A nanobody against the Celiavirus minor tail protein

Target, the minor tail protein (possibly one domain of it): MSTIPYRLYNGTVNTGGPYVYWSGPAGMRVRLTHLVCCNTDTSPITLRIVVAGSSPLVIVPDVEIPASGIFTLDTPIDLGVEADLAWSASDTGLHLYLSGVISDS

Starting nanobody: QVQLQESGGGLVQPGGSLRLSCAASGSDISRYYMGWYRQPPGKQREWVATIFPGNFTEYADSVKGRFAISRDNAKNTVYLQMNDLKPEDTAVYYCNAQRRYAQSWGQGTQVTVSS

Co-folded model of the target and the binder:
């Protein structure tokens, strides 16, 4: 078994509802270790992130990030095997950074 | 590869109803995230509704309580029931299918709400 430190996602957050923007590699367990979201706009923007699938679970529940603000989540979350992550925002301007560990299942 | 074909669009008066259908072929949609999006005239495409593989649904705030997304896996088809239609619902409506990093779009069906 091996664990690999991994950048899960760097990018913008789409407006509106959830799209699956990240899926874990087949057969691999994923642990989300760090989440950073930066609001580069001049107005507050909300962020929503869910672990998708048949019975989705919210991990970031429409959190309002102030203008020029940063939201962080540093509590590790075990996402399990082949996790799907979906996110959305109330406006454009959020940059999302997700880091984690990927290991054999 | 999933191919998607929308149907059921048309002209309707305010307060009226329409039901859109999205027939899928090429793959079984039971494991897909299925969604409806719309592009109003002169505006960017916007999300309307999603149905997750396990029948969980989410809606844009502007359509909650008026629209209902559903799927029939046996017919490989997704529906959007649109009630209490308003002029601002006028748009081309697109069906979307997503699984992992793969996604497909339909060609769109026009919905026009006017007197």
């Amino acid at each position: 078994m091996s664990t690999i430190p991994y950048r899960l996602y760097n990018g913008t957050v789409n407006t509106g509802g959830p799209y699956v923007y990240w899926s874990g590699p087949a057969g691999m367990r994923v642990r989300l270790t760090h989440l950073v979201c930066c609001n580069t706009d001049t107005s507050p923007i909300t962020l929503r992130i869910v672990v998708a699938g048949s019975s989705p679970l919210v991990i970031v529940p429409d959190v309002e990030i102030p203008a020029s603000g940063i939201f962080t989540l540093d509590t590790p979350i075990d996402l399990g095997v082949e996790a799907d992550l979906a996110w959305s925002a109330s406006d454009t301007g959020l940059h999302l950074y997700l880091s984690g560990v990927i290991s054999d299942s | 590869q999933v191919q998607l074909q929308e149907s059921g669009g048309g002209l309707v008066q305010p307060g009226g109803s329409l039901r859109l259908s999205c027939a899928a072929s090429g793959s079984d949609i039971s494991r897909y995230y299925m969604g409806w999006y719309r592009q109003p005239p002169g505006k960017q495409r916007e999300w309307v509704a999603t149905i997750f593989p396990g029948n969980f649904t989410e809606y844009a705030d502007s359509v909650k309580g008026r629209f209902a997304i559903s799927r029939d896996n046996a017919k490989n088809t997704v529906y959007l029931q649109m009630n209490d239609l308003k002029p601002e619902d006028t748009a081309v409506y697109y069906c979307n299918a997503q699984r992992r990093y793969a996604q497909s779009w339909g060609q769109g069906t026009q919905v026009t709400v006017s007197s």

The site includes the target's strand from Tyr19 to Ser23, its flanking loops, the loop from Ala52 to Pro56, and the charged Arg48, Glu82 and Asp84. The binder meets it with its three binding loops (CDR1, CDR2 and CDR3) and some framework. Numbering is sequential along each chain, not an antibody scheme. Every structure and outcome here is computed, not measured.

Each trial alters the working design, meaning the best so far. Changes always refer to binder residues.

1. Problem: Binder Tyr33 in CDR1 lies against target Val20, Ala52, Gly53 and Asp84, hydrogen-bonding to the last two. Binder Phe56 in CDR2 rests on target Pro56. Say whether Y33L with F56Y raises predicted binding. Solution: It does, and both are carried forward. Leu33 only grazes target Pro18, Val20 and Ala52, while Tyr56 keeps the proline contact. Binder Thr50, Phe52 and Pro53 newly reach target Pro18, Val50 and Gly53, respectively. Removing the bulky ring at 33 may let CDR2 settle closer, though neither change is tested alone.

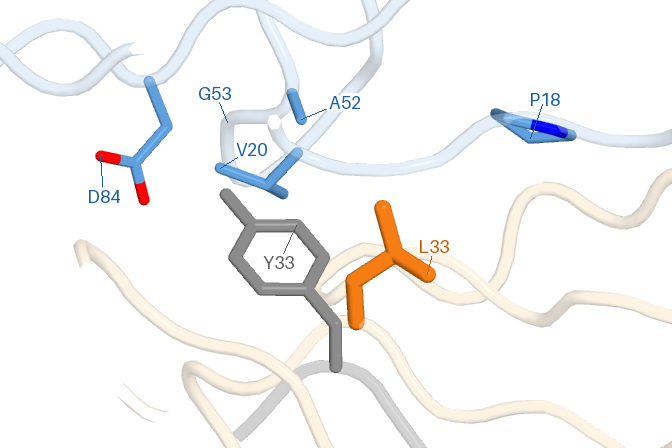
Y33L near target Pro18, Val20, Ala52, Gly53 and Asp84, with the old side chain gray, the new one orange and target residues blue. These views use one predicted model apiece and draw its polar contacts as dashes; some don't hold up in repeat predictions, and the text doesn't count them.

2. Problem: Binder Pro53 touches target Gly53. Binder Arg100 in CDR3 hydrogen-bonds to target Ser23, Gly24 and Asp84 and forms a salt bridge with Glu82. Should you worry about P53R with R100K? Solution: Yes, binding is predicted to worsen sharply, and both are dropped. Arg53 adds bonds to target Ala52 and Asp84. Lys100 keeps target Ser23 and Glu82 but loses Gly24 and Asp84. A long residue at 53, or losing the link from 100 to Asp84, may outweigh the new bonds.

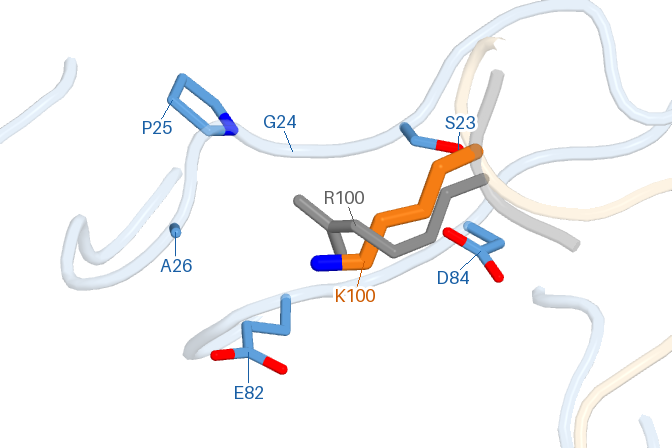
R100K near target Ser23, Gly24, Glu82 and Asp84.

3. Problem: In CDR2, Thr50 sits against target Pro18, and Gly54 shares a backbone hydrogen bond with target Ser54. Would T50W with G54H hurt how the binder sticks? Solution: Yes, it is predicted to hurt badly, so neither stays. The model finds no reliable placement for the binder. Both changes add bulk where the chains already meet, so crowding is plausible.

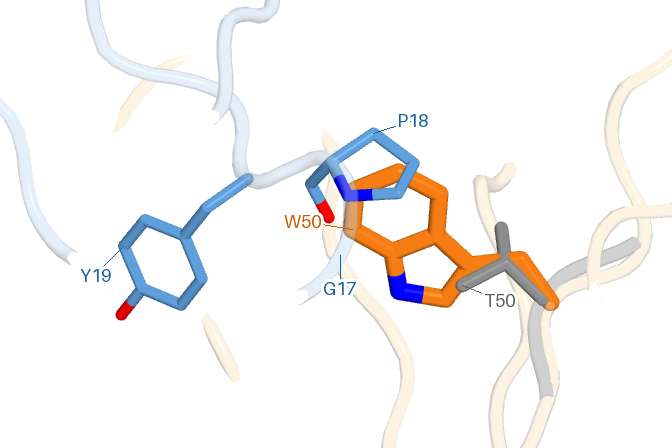
T50W laid onto the earlier design's pose, near target Gly17, Pro18 and Tyr19.

4. Problem: Binder Phe52 contacts target Pro18, Val50, Ala52 and Pro56, while binder Pro53 and Tyr56 touch target Gly53 and Pro56, respectively. Say whether F52D, P53D and Y56D together raise predicted binding. Solution: They don't; they lower it greatly and are discarded. No dependable complex emerges. Three negative charges probably suit this largely nonpolar patch poorly, since burying them means stripping away their water.

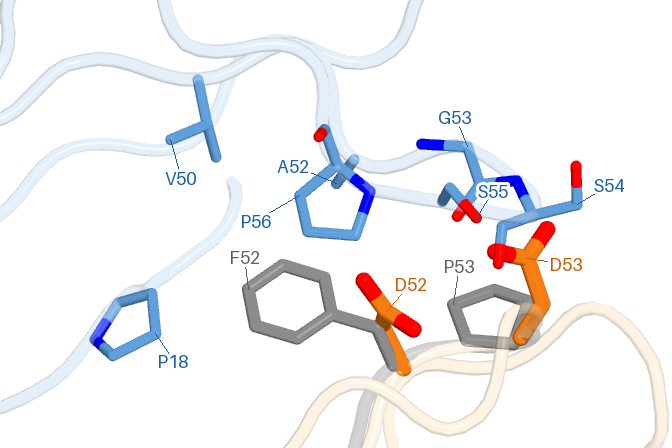
F52D and P53D laid onto the earlier design's pose, near target Pro18, Val50, Ala52, Gly53 and Pro56.

5. Problem: Binder Leu33 brushes target Pro18, Val20 and Ala52. Binder Glu58 in CDR2 lies against target Pro18 and pairs with Arg48. Is L33V with E58S cause for concern? Solution: Yes, predicted binding falls steeply, and the working design stands. The binder's position becomes uncertain. Serine cannot form a salt bridge with target Arg48, a likely cost, although the shorter valine may contribute.

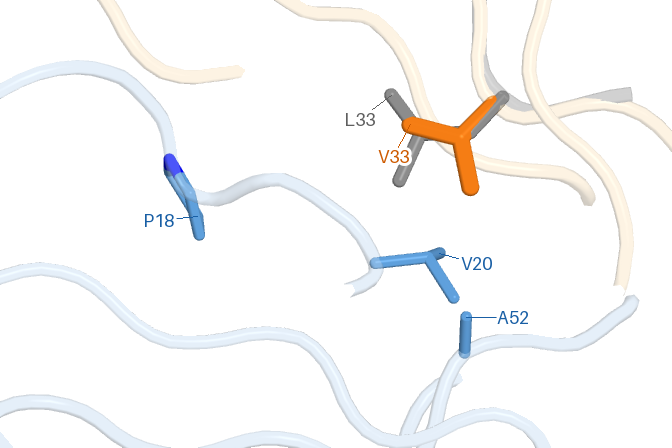
L33V near target Pro18, Val20 and Ala52.

6. Problem: In CDR3, Arg99 just reaches target Asp84, and Tyr101 lies against target Ser23 and hydrogen-bonds to its backbone. Would R99N with Y101W weaken the hold? Solution: Yes, it is predicted to be far weaker, and both are rejected. Asn99 only skims target Val20, and Trp101 makes no lasting contact. The larger ring may fit the strand poorly, and losing a positive charge near target Asp84 could add to the cost.

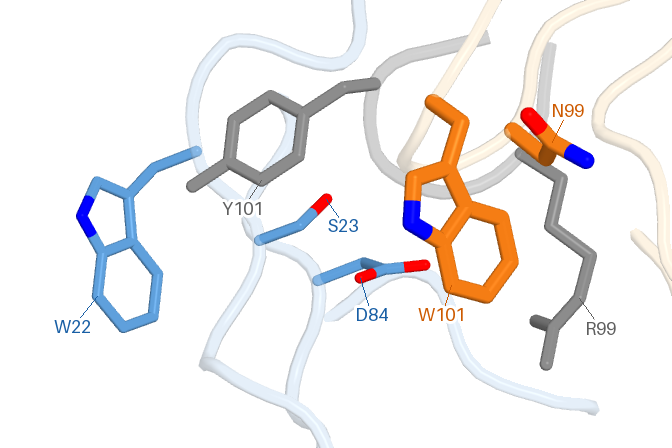
Y101W and R99N near target Trp22, Ser23 and Asp84.

7. Problem: Binder Phe52 covers target Pro18, Val50, Ala52 and Pro56. In CDR3, Gln98 and Gln103 both touch target Tyr19, with Gln98 hydrogen-bonding to the target's Val20 backbone and Gln103 to Tyr19. Say whether F52Y, Q98N and Q103R improve predicted binding. Solution: They do, and all join the working design. Tyr52 keeps the same partners. Asn98 and Arg103 both touch target Tyr19 and bond to the Val20 backbone. Binder Asn96 also reaches Tyr19, while binder Arg100 trades its hydrogen bond to target Ser23 for packing and gains a salt bridge with Asp84. A closer CDR3 fit may explain the gain, but no single change can be credited.

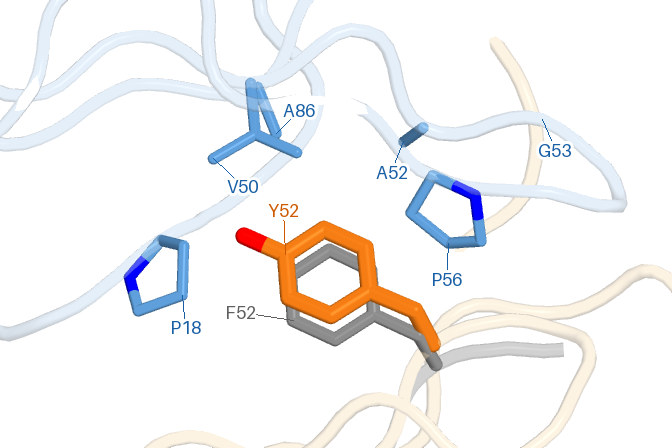
F52Y near target Pro18, Val50, Ala52 and Pro56.

8. Problem: In CDR2, Pro53 rests on target Gly53, and Asn55 has no stable partner. Should you fear that P53S with N55G wrecks binding? Solution: No, the pair is predicted to enhance it and is kept. Ser53 hydrogen-bonds to the target's Gly53 backbone, and Gly55 grazes target Ser54, with which binder Gly54 makes a backbone bond. Binder Tyr52 and Tyr56 gain target Ser55, though Tyr52 loses Val50. A more pliable turn probably matches the target loop better.

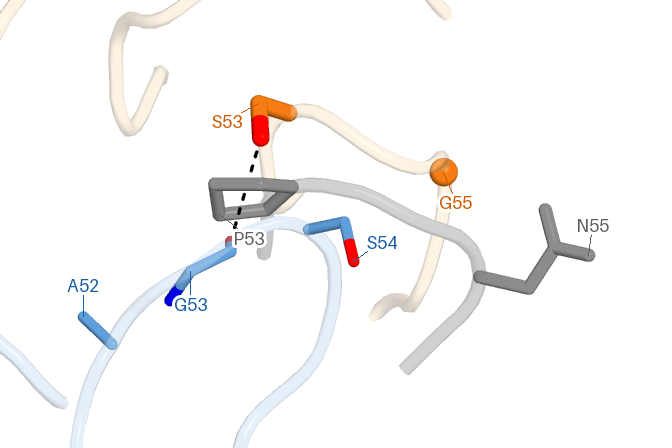
P53S and N55G near target Ala52, Gly53 and Ser54.

9. Problem: Binder Asn96 and Arg103 both lie against target Tyr19. Asn96 hydrogen-bonds to it, and Arg103 to the target's Val20 backbone. Would N96G with R103K hurt binding? Solution: Yes, it is predicted to hurt, and both are dropped. Gly96 loses contact, and Lys103 touches Tyr19 without bonding to Val20. Binder Tyr52 and Glu58 also leave target Pro18. Losing two hydrogen bonds along the strand may loosen the wider interface.

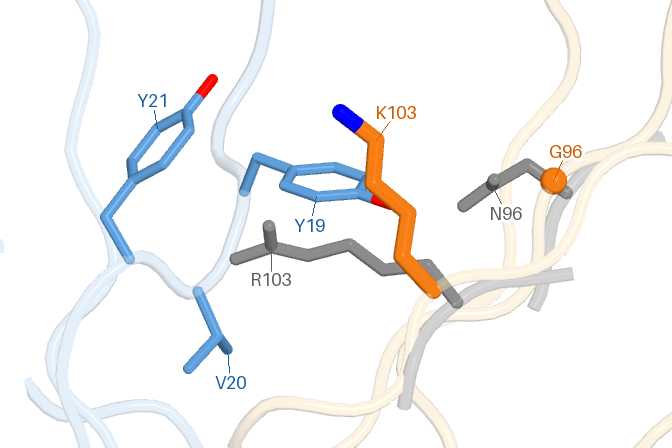
R103K and N96G near target Tyr19, Val20 and Tyr21.

10. Problem: Binder Thr50 touches target Pro18, binder Tyr101 meets target Trp22 and Ser23, and binder Arg103 holds target Tyr19 and Val20. Say whether T50P, Y101Q and R103G raise predicted binding. Solution: They don't; it drops heavily, and none is kept. Pro50 retains its contact, and Gln101 touches target Tyr21 through Ser23, bonding to the backbone at both ends. Gly103, however, hardly reaches Tyr19, and binder Asn96 loses its bond there. The weakened hold on Tyr19, or strain from proline, may outweigh glutamine's added contacts.

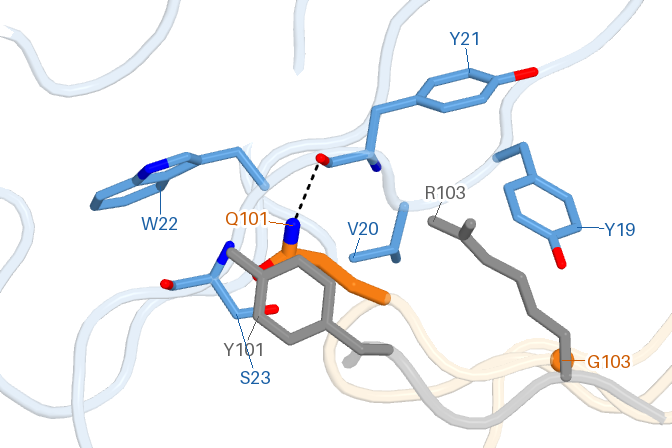
Y101Q and R103G beside the target strand from Tyr19 to Ser23.

11. Problem: Binder Thr50 rests on target Pro18, and binder Ser53 bonds to the target's Gly53 backbone. Should T50E with S53D worry you? Solution: Yes, binding is predicted to be much worse, so the working design stands. The model cannot place the binder with confidence. As in trial 4, negative charges probably sit poorly against uncharged parts of the target.

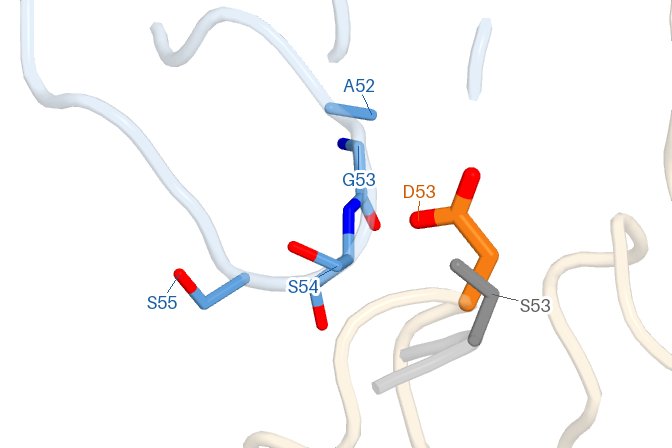
S53D laid onto the earlier design's pose, near target Ala52, Gly53, Ser54 and Ser55.

12. Problem: Binder Asp28 in CDR1 and Ala102 in CDR3 make no steady contact. Binder Arg100 touches target Ser23, bonds to the Gly24 backbone and forms salt bridges with Glu82 and Asp84. Would D28S, R100H and A102S hurt binding? Solution: No, the model suggests no real effect, and they are not adopted. Neither new serine engages the target. His100 lies against target Asp84 and hydrogen-bonds to it through both backbone and side chain, perhaps offsetting the lost salt bridges.

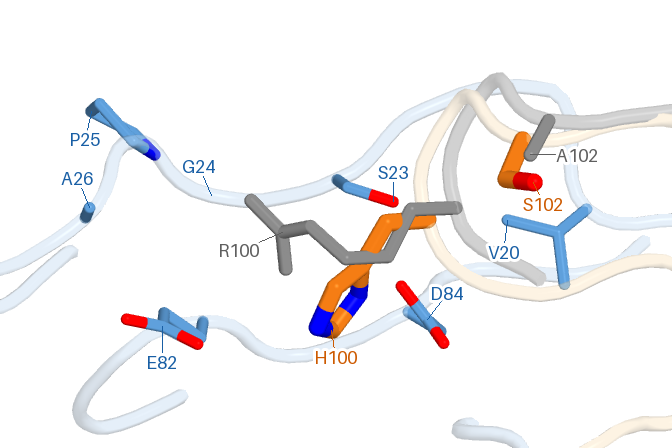
R100H and A102S near target Ser23, Gly24, Glu82 and Asp84.

13. Problem: Binder Thr57 in CDR2 has no lasting partner, while binder Arg100 spans target Ser23, Gly24, Glu82 and Asp84. Say whether T57A with R100H raises predicted binding. Solution: It doesn't; binding is about flat, and the working design remains. Ala57 stays clear of the target. His100 touches target Ser23 and bonds to Asp84, while binder Tyr52 loses target Pro18. Histidine again seems an adequate substitute.

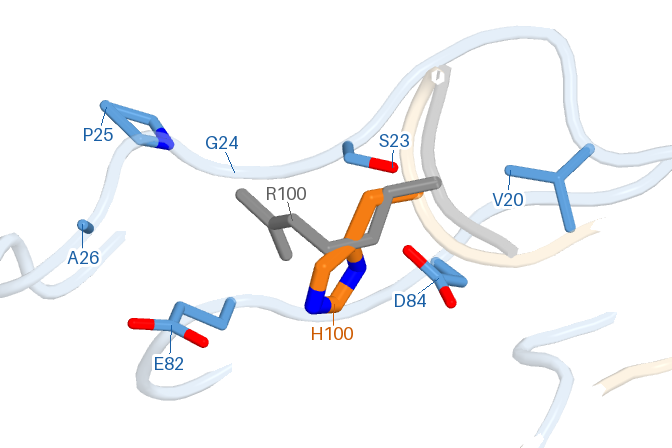
R100H near target Ser23, Gly24, Glu82 and Asp84.

14. Problem: Binder Asn96 touches and hydrogen-bonds to target Tyr19. Binder Tyr101 lies against target Trp22 and Ser23, bonding to the latter's backbone. Is N96I with Y101H a risk? Solution: Yes, binding is predicted to worsen, and both are dropped. Ile96 and the binder's framework Tyr37 touch Tyr19, but the hydrogen bond is gone. His101 only brushes target Tyr21 through Ser23. Added packing apparently cannot replace the polar links to this strand.

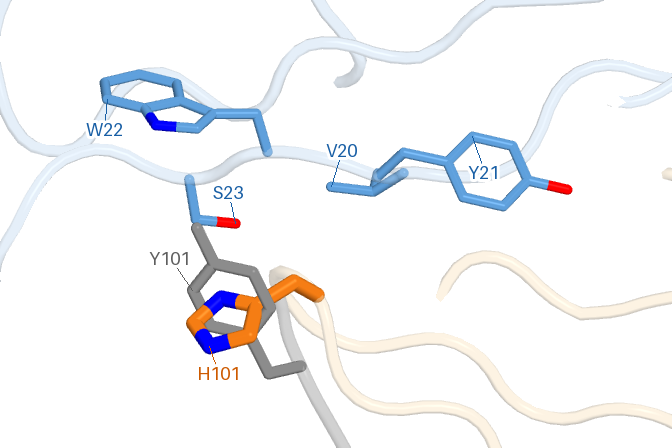
Y101H near target Tyr21, Trp22 and Ser23.

15. Problem: Binder Asp28 has no steady partner, and binder Arg100 pairs with target Glu82 and Asp84. Would D28S with R100H loosen the binder? Solution: No, predicted binding hardly moves, and the working design stays. Ser28 remains free. His100 touches target Ser23 and hydrogen-bonds to both acids, suggesting that polar bonds can stand in for salt bridges here.

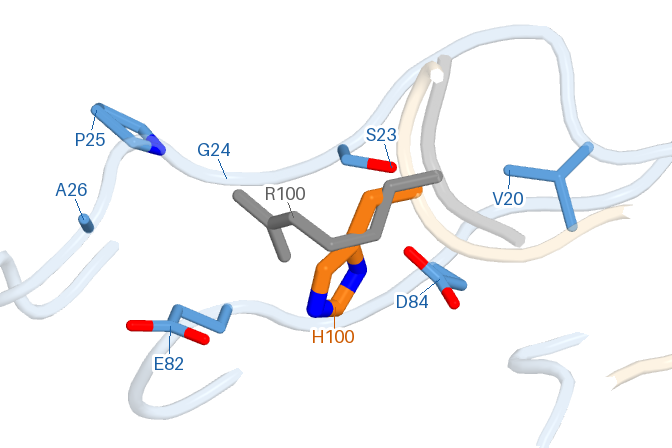
R100H near target Ser23, Gly24, Glu82 and Asp84.

16. Problem: Binder Thr57 and Ala102 lack stable contacts, while binder Arg100 reaches both target acids. Say whether T57A, R100H and A102S raise predicted binding. Solution: They don't; it stays roughly level, and none is kept. His100 touches target Ser23, Glu82 and Asp84, bonding to the last, and binder Tyr52 loses target Pro18. Ala57 and Ser102 remain unengaged, which probably explains their tolerance.

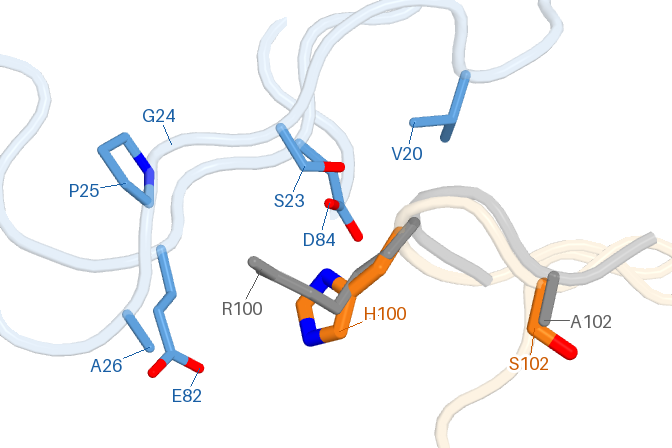
R100H and A102S near target Ser23, Gly24, Glu82 and Asp84.

17. Problem: Binder Arg100 holds target Ser23, Gly24, Glu82 and Asp84, and binder Ala102 has no steady contact. Should you worry about R100H with A102S? Solution: No, the prediction leaves binding about the same, and the working design stands. His100 keeps all those partners but Gly24 and bonds to Asp84, while Ser102 stays free. Binder Asn96 loses its bond to target Tyr19 without evident cost, so that bond alone is unlikely to explain trials 9, 10 and 14.

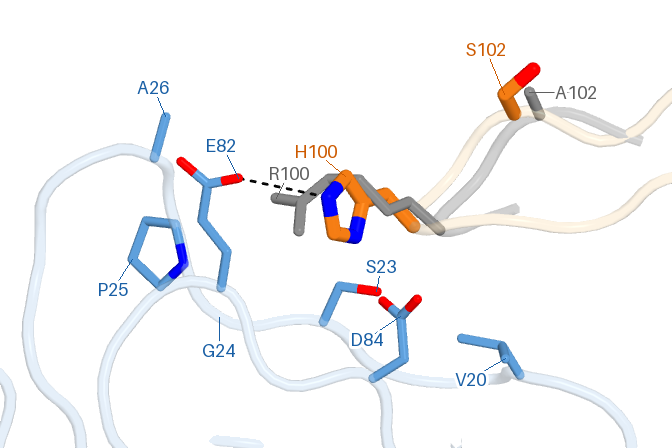
R100H and A102S near target Ser23, Gly24, Glu82 and Asp84.

The best design overall comes from trial 8 and carries Y33L, F52Y, P53S, N55G, F56Y, Q98N and Q103R. It is predicted to bind far better than the starting nanobody, with a confidently modelled interface.

Final sequence: QVQLQESGGGLVQPGGSLRLSCAASGSDISRYLMGWYRQPPGKQREWVATIYSGGYTEYADSVKGRFAISRDNAKNTVYLQMNDLKPEDTAVYYCNANRRYARSWGQGTQVTVSS

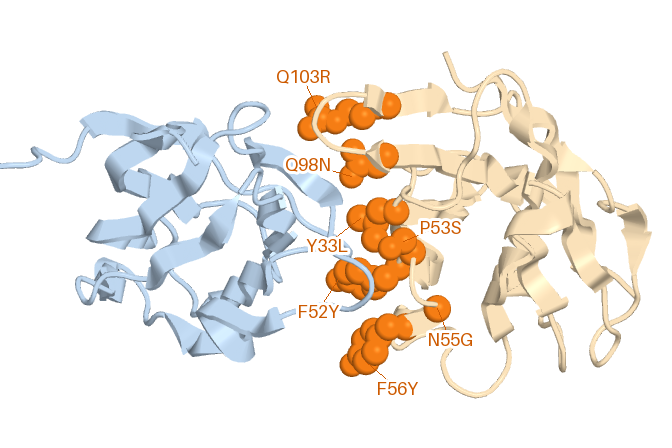
The final complex, with the target pale blue, the binder pale orange and side chains that differ from the start as orange spheres.

What does this target want from a binder? The predictions favor two gripping regions, though every trial combines changes, so individual preferences are inferred. In the first, aromatic binder residues at 47, 52 and 56 cover the target's Gly16 to Pro18 stretch and the loop around Pro56. Thr50 rests on target Pro18, Glu58 pairs with target Arg48, and a small, flexible Ser53, Gly54 and Gly55 turn meets the target's backbone. Leucine at 33 may leave room for this fit.

In the second, the predictions favor side chains that both pack and hydrogen-bond along the target strand: binder Asn96, Asn98 and Arg103 at target Tyr19 and Val20, and binder Tyr101 at target Trp22 and Ser23. Binder position 100 suits arginine or histidine bonded to target Asp84, while the changes tried at 28, 57 and 102 appear neutral.

The predictions disfavor combinations that put bulk at binder positions 50, 53 or 54, add acids at 50, 52, 53 or 56, remove the acid at 58, or replace Tyr101 or Arg103.